A binder to this site on arginyl-tRNA synthetase from Tenacibaculum faced a problem of mixed chemistry. A short target helix presented phenylalanine, isoleucine and leucine side chains, with charged groups and backbone amides close by. Covering nonpolar surface is generally favorable, but any polar group buried along with it needs a partner to replace the water it loses.

The target sequence, possibly a single domain of the enzyme, was: MLFNITYTDKDDLAEINSLVGKPISFIQSLRLRGVGSGRMIVEEVSANLQKILTKVNELDYGSIELRPNGVIVYITKQMRRFCLVVPYYKLVVFNDTFFSIHSDNSFIRFRKDIKFKENKKFIDKMMNLKGVKTQNHFL

The starting design, a 67-residue minibinder, was: SFEYLNAAEIEEVVSLMPEPLRKYLREKENVGEANKVFRELGEAYDKVRIDMTLDQFIEAYARYVQQ

In silico complex, binder last:
């Protein structure tokens, strides 16, 4: 679920693609008017992620990429890069004082600063795609 | 992977671009040349998409082709 992607690992890439699908193409990204969020400041992560990401004394940045069957939450910490891979059926989003992505027991909480408004269209797009891809509601 | 576009689809995609890129793309003589540019753009975007939004990438490339 969490991957260290500082360097390309072919097996990790294949597993990521199996979980959420391959990257949305450039042309389809244009038709969707983008599939990535702007950069956000990481406010907090769940305890299980904190052990891997270590200190929060420094500003860590993250972004979200849409995939056909889920999202990838990228975190850049200094020279290291990680991603949390979240299929849509596991995706829970909170958008209140903070903007938070949850999957099982893991979460990443983003600060809602002045630049966060730039992500409104992305968030609407993510929620719509989640709704469409989870079309089978278990009633 | 990269889609091959017909003439109508090219006009759809061109209409989504800012003016410097729109002008640059309309200068292509045929469907084949336009698709070559889109393939090159797609390959370039794939290398930076973790770090850039599509809008940021498009604006940077538009500035580059203005010279």
């Amino acid at each position: 679920m969490l991957f260290n992607i500082t360097y390309t690992d072919k097996d990790d890439l294949a597993e990521i693609n199996s979980l959420v699908g391959k990257p949305i193409s450039f042309i389809q990204s244009l038709r969707l008017r983008g599939v990535g969020s702007g950069r956000m400041i990481v406010e907090e992560v769940s305890a299980n992620l904190q052990k891997i990401l270590t200190k929060v004394n420094e500003l860590d940045y993250g972004s979200i990429e849409l995939r056909p069957n889920g999202v990838i939450v990228y975190i850049t910490k200094q020279m290291r890069r990680f991603c949390l891979v979240v299929p849509y059926y596991k995706l829970v989003v909170f958008n209140d004082t903070f903007f938070s992505i949850h999957s099982d027991n893991s979460f990443i909480r983003f600060r809602k600063d002045i630049k966060f408004k730039e992500n409104k269209k992305f968030i609407d797009k993510m929620m719509n795609l989640k709704g469409v891809k989870t079309q089978n509601h278990f009633l | 992977s990269f889609e091959y576009l017909n003439a109508a689809e090219i006009e759809e995609v061109v209409s989504l671009m800012p003016e410097p890129l729109r002008k640059y793309l309309r200068e292509k003589e045929n469907v084949g040349e336009a698709n070559k540019v889109f393939r090159e753009l797609g390959e370039a975007y794939d290398k930076v998409r973790i770090d850039m939004t599509l809008d940021q990438f498009i604006e940077a490339y538009a500035r580059y082709v203005q010279q």

All structures here were modeled, and every verdict on binding was a prediction drawn from the modeled interface, not a measurement. Each mutant was built on, and compared with, the current lead, which at first was the starting design.

The first mutant combined Ser1→His and Leu16→Gln. Binder Ser1 had only grazed target Ser25, while Leu16, in helix 1, had rested on target Leu30. The pair was predicted to impair binding. His1 found no lasting partner, Gln16 lay against target Arg33 instead of Leu30, and the salt bridge from binder Glu12 to target Arg31 disappeared. Losing nonpolar cover on Leu30 was a plausible cost, though neither mutation was tested alone.

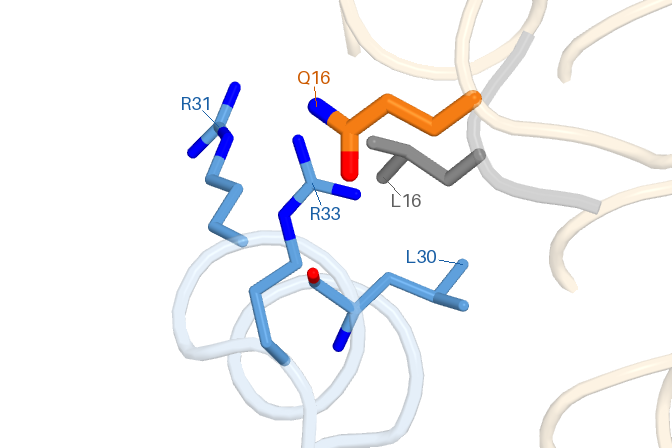
Leu16→Gln is shown near target Leu30, Arg31 and Arg33, with the old side chain gray, the new one orange and target residues blue. Here and below, any dashes link polar atoms that lie close in one sampled model; some don't hold up in repeat predictions, and the text doesn't count them.

Ile58→Tyr changed a helix 4 residue that had touched target Phe26. By the model, this mutant was less likely to bind. Tyr58 merely brushed target Leu30, and despite new contacts elsewhere, binder Leu16 and Met17 lost Leu30 while binder Leu54 lost Phe26. The ring was probably too bulky to fit without shifting its neighbors.

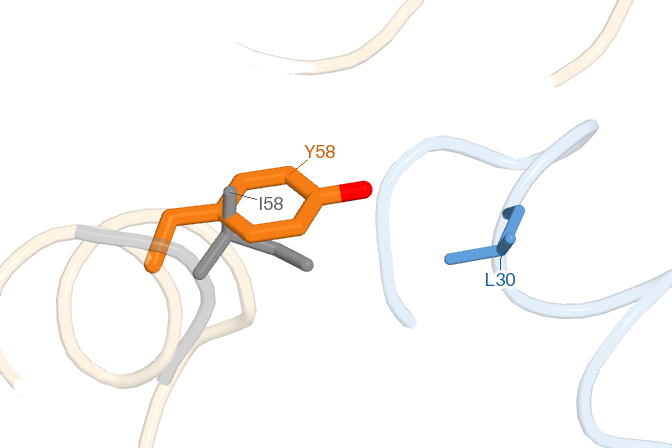
Ile58→Tyr is shown beside target Leu30, with the old binder laid onto the new pose.

Val14→Leu came with Leu41→Met. Val14, in helix 1, had made no consistent contact, whereas Leu41, in helix 3, had leaned on target Phe26. The mutant was predicted to stabilize the complex and became the current lead. Leu14 likewise had no regular partner, and Met41 still met Phe26. Flexible methionine may have fitted the ring better, but the contacts did not explain the gain or assign it to either mutation.

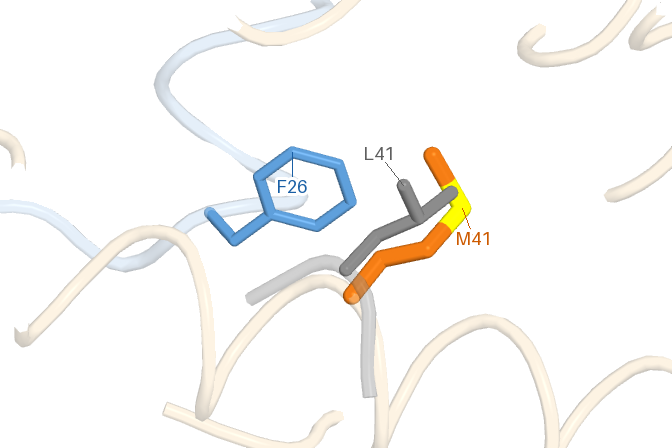
Leu41→Met is shown with target Phe26.

Met41→Val and Ile50→Trp altered two helix 3 residues, the first lying against target Phe26 and the second against target Tyr74 and Arg81. Together they were predicted to destabilize the complex. Both new side chains kept those partners, but binder Leu58's position, then still isoleucine, lost contact with target Phe26 and Leu30. A shorter side chain at one point and a much larger one at another may have changed how the binder sat.

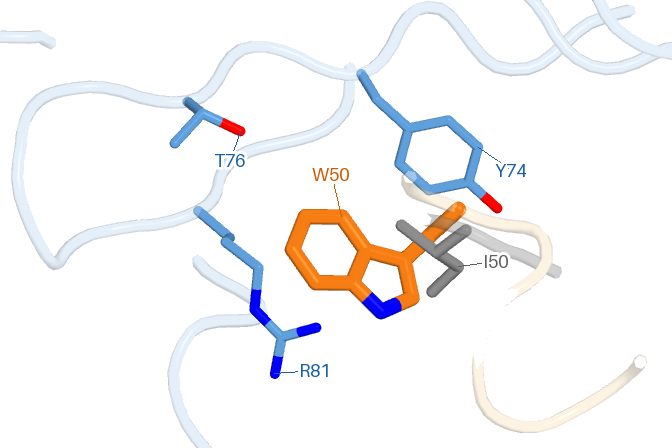
Ile50→Trp is shown among target Tyr74, Thr76 and Arg81.

Arg49→Asn replaced a helix 3 residue that had hydrogen-bonded to the backbone of target Ile24 and formed a salt bridge with target Glu65. Binding was predicted to be severely impaired. Asn49 held no steady contact, presumably because it lacked both the reach and the charge of arginine. As a single mutation, it tied the loss directly to this position.

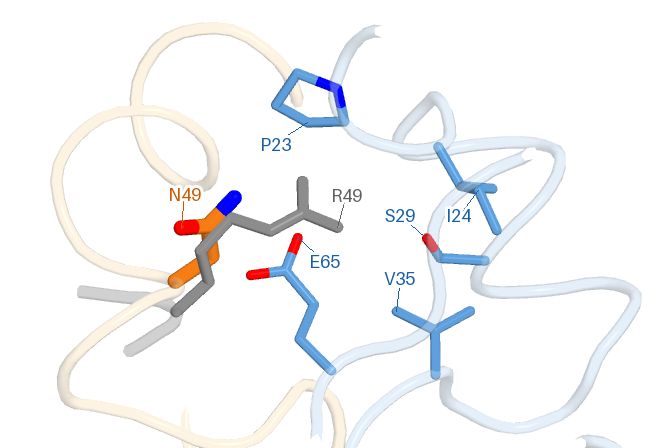
Arg49→Asn is shown with target Pro23, Ile24, Ser29, Val35 and Glu65.

The next mutant carried Arg22→Gln and Phe38→Leu. Arg22, in helix 2, had no regular partner on the target, and Phe38, in helix 3, had lain against target Ile27. The combination was predicted to improve binding, and both mutations joined the current lead. Gln22 made no lasting contact either, and Leu38 only skimmed target Phe26, so the contacts offered no clear explanation.

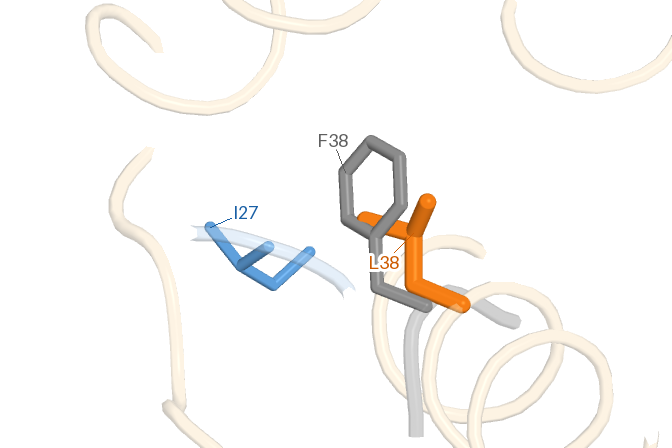
Phe38→Leu is shown beside target Ile27.

Leu16→Tyr was paired with Leu54→Ser. Leu16 had covered target Leu30, while Leu54, in helix 4, had nestled among target Phe26, Ser29, Leu30 and Gly34. The model made this mutant far less likely to bind. Tyr16 kept Leu30 and added a hydrogen bond to target Arg33, but Ser54 made only glancing contacts. The likelier culprit was serine, too small and polar to fill the space leucine had occupied.

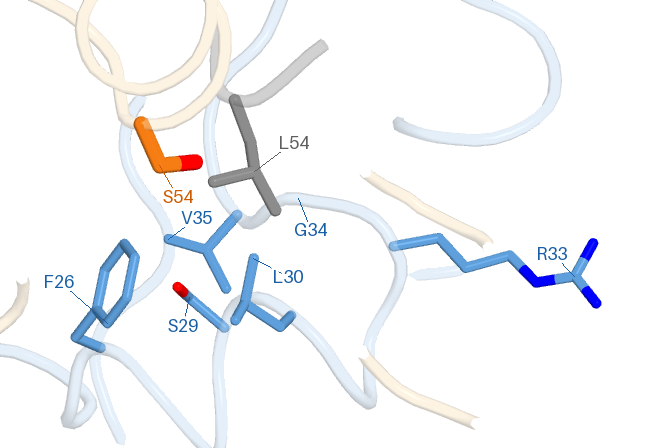
Leu54→Ser is shown with target Phe26, Ser29, Leu30, Arg33, Gly34 and Val35.

Tyr45→Phe and Arg49→Met both fell in helix 3, where Tyr45 had pressed on target Phe26 and Arg49 had linked target Ile24 and Glu65. The mutant was predicted to destabilize the complex. Phe45 retained Phe26, while Met49 lay along Glu65 with neither the salt bridge nor the hydrogen bond. Methionine seemed to supply some of arginine's reach without its polar chemistry, although the lost tyrosine hydroxyl could also have mattered.

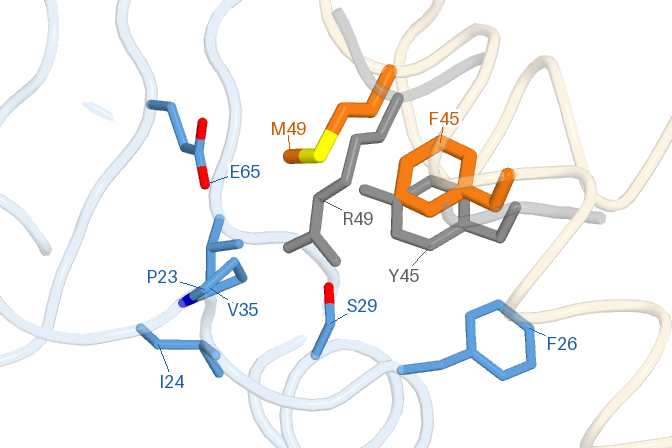
Arg49→Met and Tyr45→Phe are shown with target residues including Ile24, Phe26 and Glu65.

Tyr45→Glu, made alone, exchanged the ring that met target Phe26 for an acidic side chain. It was predicted to impair binding greatly. The model could not place this binder with confidence, so no new contacts could be read. A charge beside the target's phenylalanine was probably a poor substitute for aromatic packing.

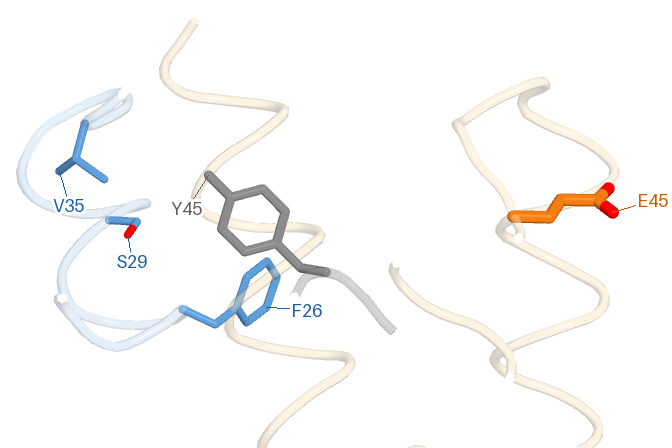
Tyr45→Glu is shown near target Phe26, Ser29 and Val35, with the mutant laid onto the earlier design's pose.

Arg49→Pro and Ile50→Ser changed adjacent residues, one tied to target Ile24 and Glu65 and the other resting on target Tyr74 and Arg81. A large destabilization of the complex was predicted. Pro49 lost its hold on the target. Ser50 still touched Tyr74 and hydrogen-bonded to Arg81, but binder Asp51 lost its salt bridge to that arginine. Beyond removing Arg49's interactions, proline may have distorted helix 3, since it cannot donate a backbone hydrogen bond.

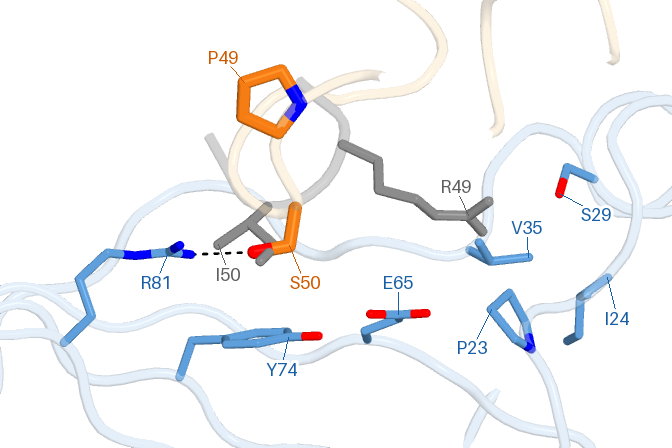
Ile50→Ser and Arg49→Pro are shown with target residues including Ile24, Glu65, Tyr74 and Arg81.

Leu16→Ile and Leu54→Pro revisited the two leucines that shared target Leu30, with Leu54 also meeting target Phe26, Ser29 and Gly34. This mutant was much less likely to bind, by the model. Ile16 touched target Leu30 and Arg33, whereas Pro54 scarcely reached Ser29. The loss of packing at position 54, perhaps with strain in helix 4, was the more plausible cause.

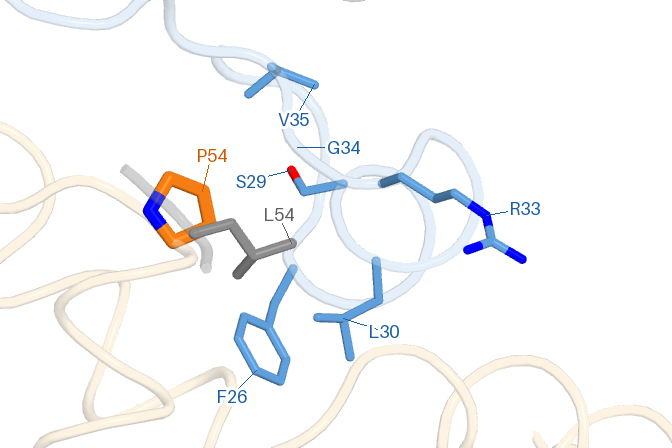
Leu54→Pro is shown among target Phe26, Ser29, Leu30, Arg33, Gly34 and Val35.

Leu54→Gln changed only the leucine seated among target Phe26, Ser29, Leu30 and Gly34. It was predicted to destabilize the complex strongly. Gln54 still touched the first three and hydrogen-bonded to each, reaching Phe26 and Leu30 at their backbones. Meanwhile, binder Arg49 lost its bond to target Ile24 and sat near the like charge of target Arg67. New hydrogen bonds need not be a net gain, and these probably failed to repay the cost of taking an amide out of water.

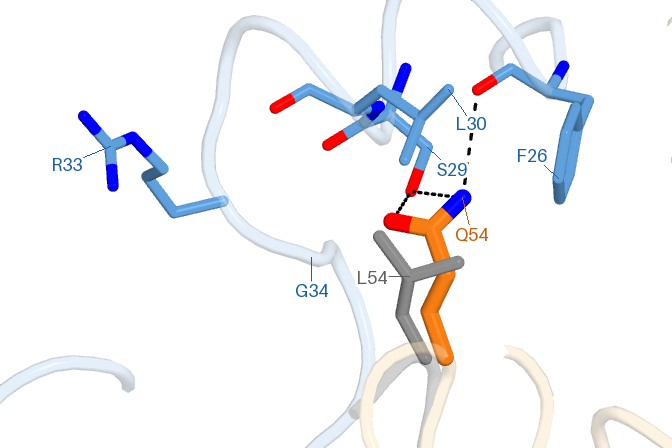
Leu54→Gln is shown with target Phe26, Ser29, Leu30, Arg33 and Gly34.

Tyr45→Arg and Arg49→Lys replaced the ring on target Phe26 and the link to target Ile24 and Glu65. The prediction was a sharp impairment of binding. Arg45 still lay on Phe26, and Lys49 kept the Glu65 salt bridge, but it lacked the backbone hydrogen bond and came close to target Arg67. Positive charge alone may have been insufficient at position 49, or a charge unwelcome at position 45, or both.

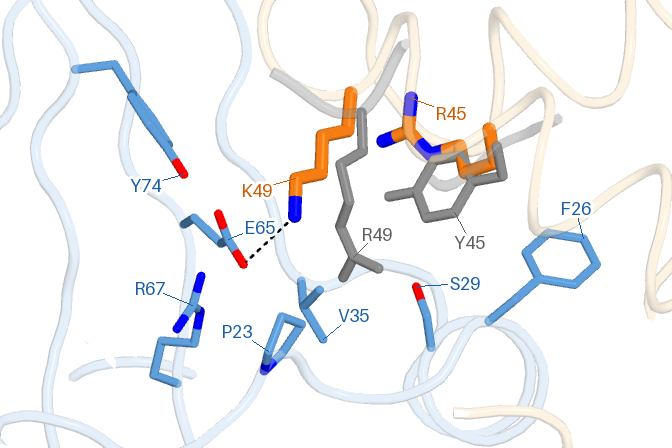
Arg49→Lys and Tyr45→Arg are shown with target residues including Phe26, Glu65 and Arg67.

Glu3→Trp accompanied Leu16→Asp. Glu3, in the binder's opening loop, had touched target Ile27, hydrogen-bonded to target Ser25 and formed a salt bridge with target Arg31; Leu16 had covered target Leu30. By the model, binding became far less likely. Trp3 kept only Ile27, and Asp16 gave up Leu30 for a salt bridge with target Arg33. That new charge pair apparently could not offset the lost polar bonds and nonpolar cover.

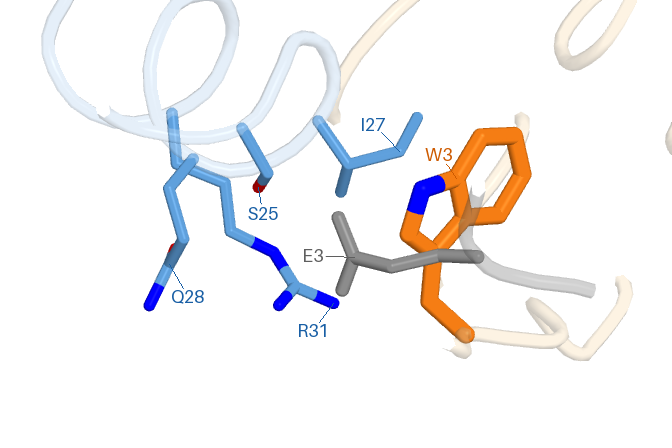
Glu3→Trp is shown near target Ser25, Ile27, Gln28 and Arg31.

Ile58→Leu moved the branch point of a side chain that, in the current lead, touched target Phe26 and Leu30. It was predicted to improve binding and was carried forward. Leu58 had the same partners, so the contacts alone did not account for the gain. Leucine may have fitted them more comfortably, without tyrosine's bulk, and it generally favors a helix more than isoleucine does.

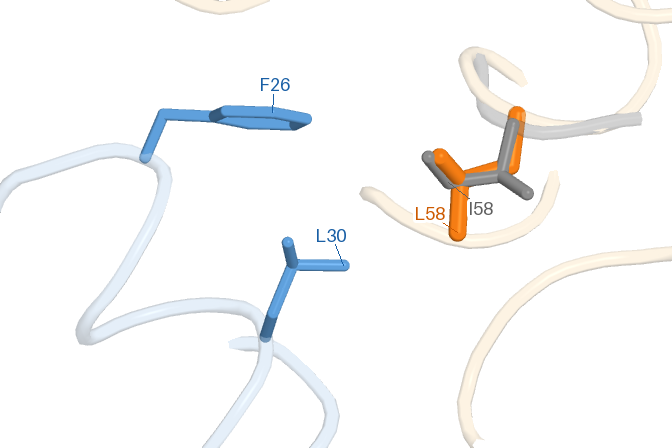
Ile58→Leu is shown beside target Phe26 and Leu30.

Asp51→Trp replaced the helix 3 residue that formed a salt bridge with target Arg81. The complex was predicted to be greatly destabilized. Trp51 lay against Arg81 but could not pair with its charge, which suggested that the acid was worth more here than added surface.

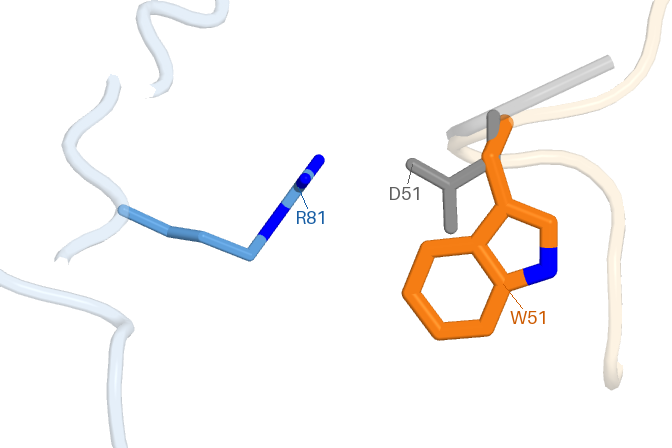
Asp51→Trp is shown with target Arg81.

Leu16→Trp was combined with Leu54→Lys. Leu16 had touched target Leu30 and Arg33, and Leu54 had sat among target Phe26, Ser29, Leu30 and Gly34. The model judged this mutant far less likely to bind and gave it no reliable placement. A charge in Leu54's largely nonpolar surroundings was a likely cause, though the large tryptophan could have contributed.

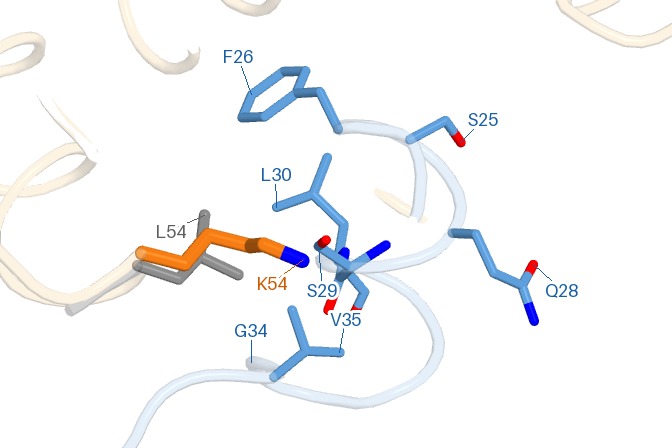
Leu54→Lys is shown near target residues including Phe26, Ser29, Leu30 and Gly34, with the mutant laid onto the earlier design's pose.

The best design overall carried Val14→Leu, Arg22→Gln, Phe38→Leu, Leu41→Met and Ile58→Leu. By the model, it was far more likely to bind than the starting design, and its interface was predicted with confidence.

Its sequence was: SFEYLNAAEIEEVLSLMPEPLQKYLREKENVGEANKVLREMGEAYDKVRIDMTLDQFLEAYARYVQQ

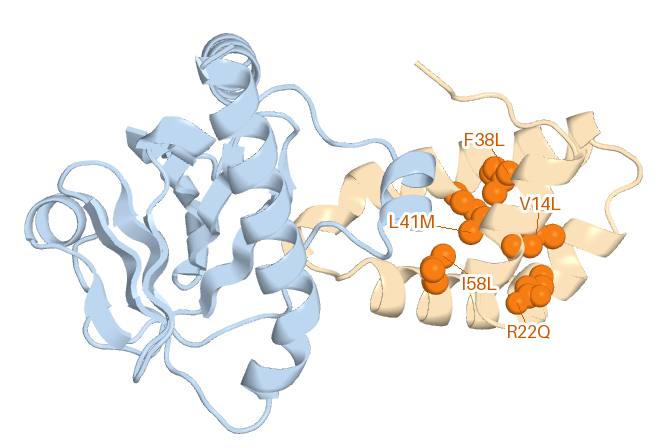
The whole final complex is shown with the target pale blue, the binder pale orange and the side chains that differ from the start as orange spheres.

Taken together, the predictions favored a close nonpolar fit around target Phe26 and Leu30. Binder Met41, Tyr45, Leu54, Phe57 and Leu58 surrounded the phenylalanine, while binder Leu16, Met17, Leu54 and Leu58 covered the leucine. Single mutations supported leucine at positions 54 and 58 and an aromatic ring over an acid at position 45; the evidence for Leu16 and Met41 came only from paired mutations.

Around that core, the predictions favored specific polar partners: binder Arg49 for target Glu65 and the Ile24 backbone, binder Asp51 for target Arg81 and, less certainly, binder Glu3 for target Arg31. A medium-sized nonpolar residue at binder position 50 appeared to suit target Tyr74 and Arg81. The changes to avoid, by the model, were polar or charged groups in the core, proline in the contacting helices, excess bulk at position 58, and trading a salt bridge for packing alone.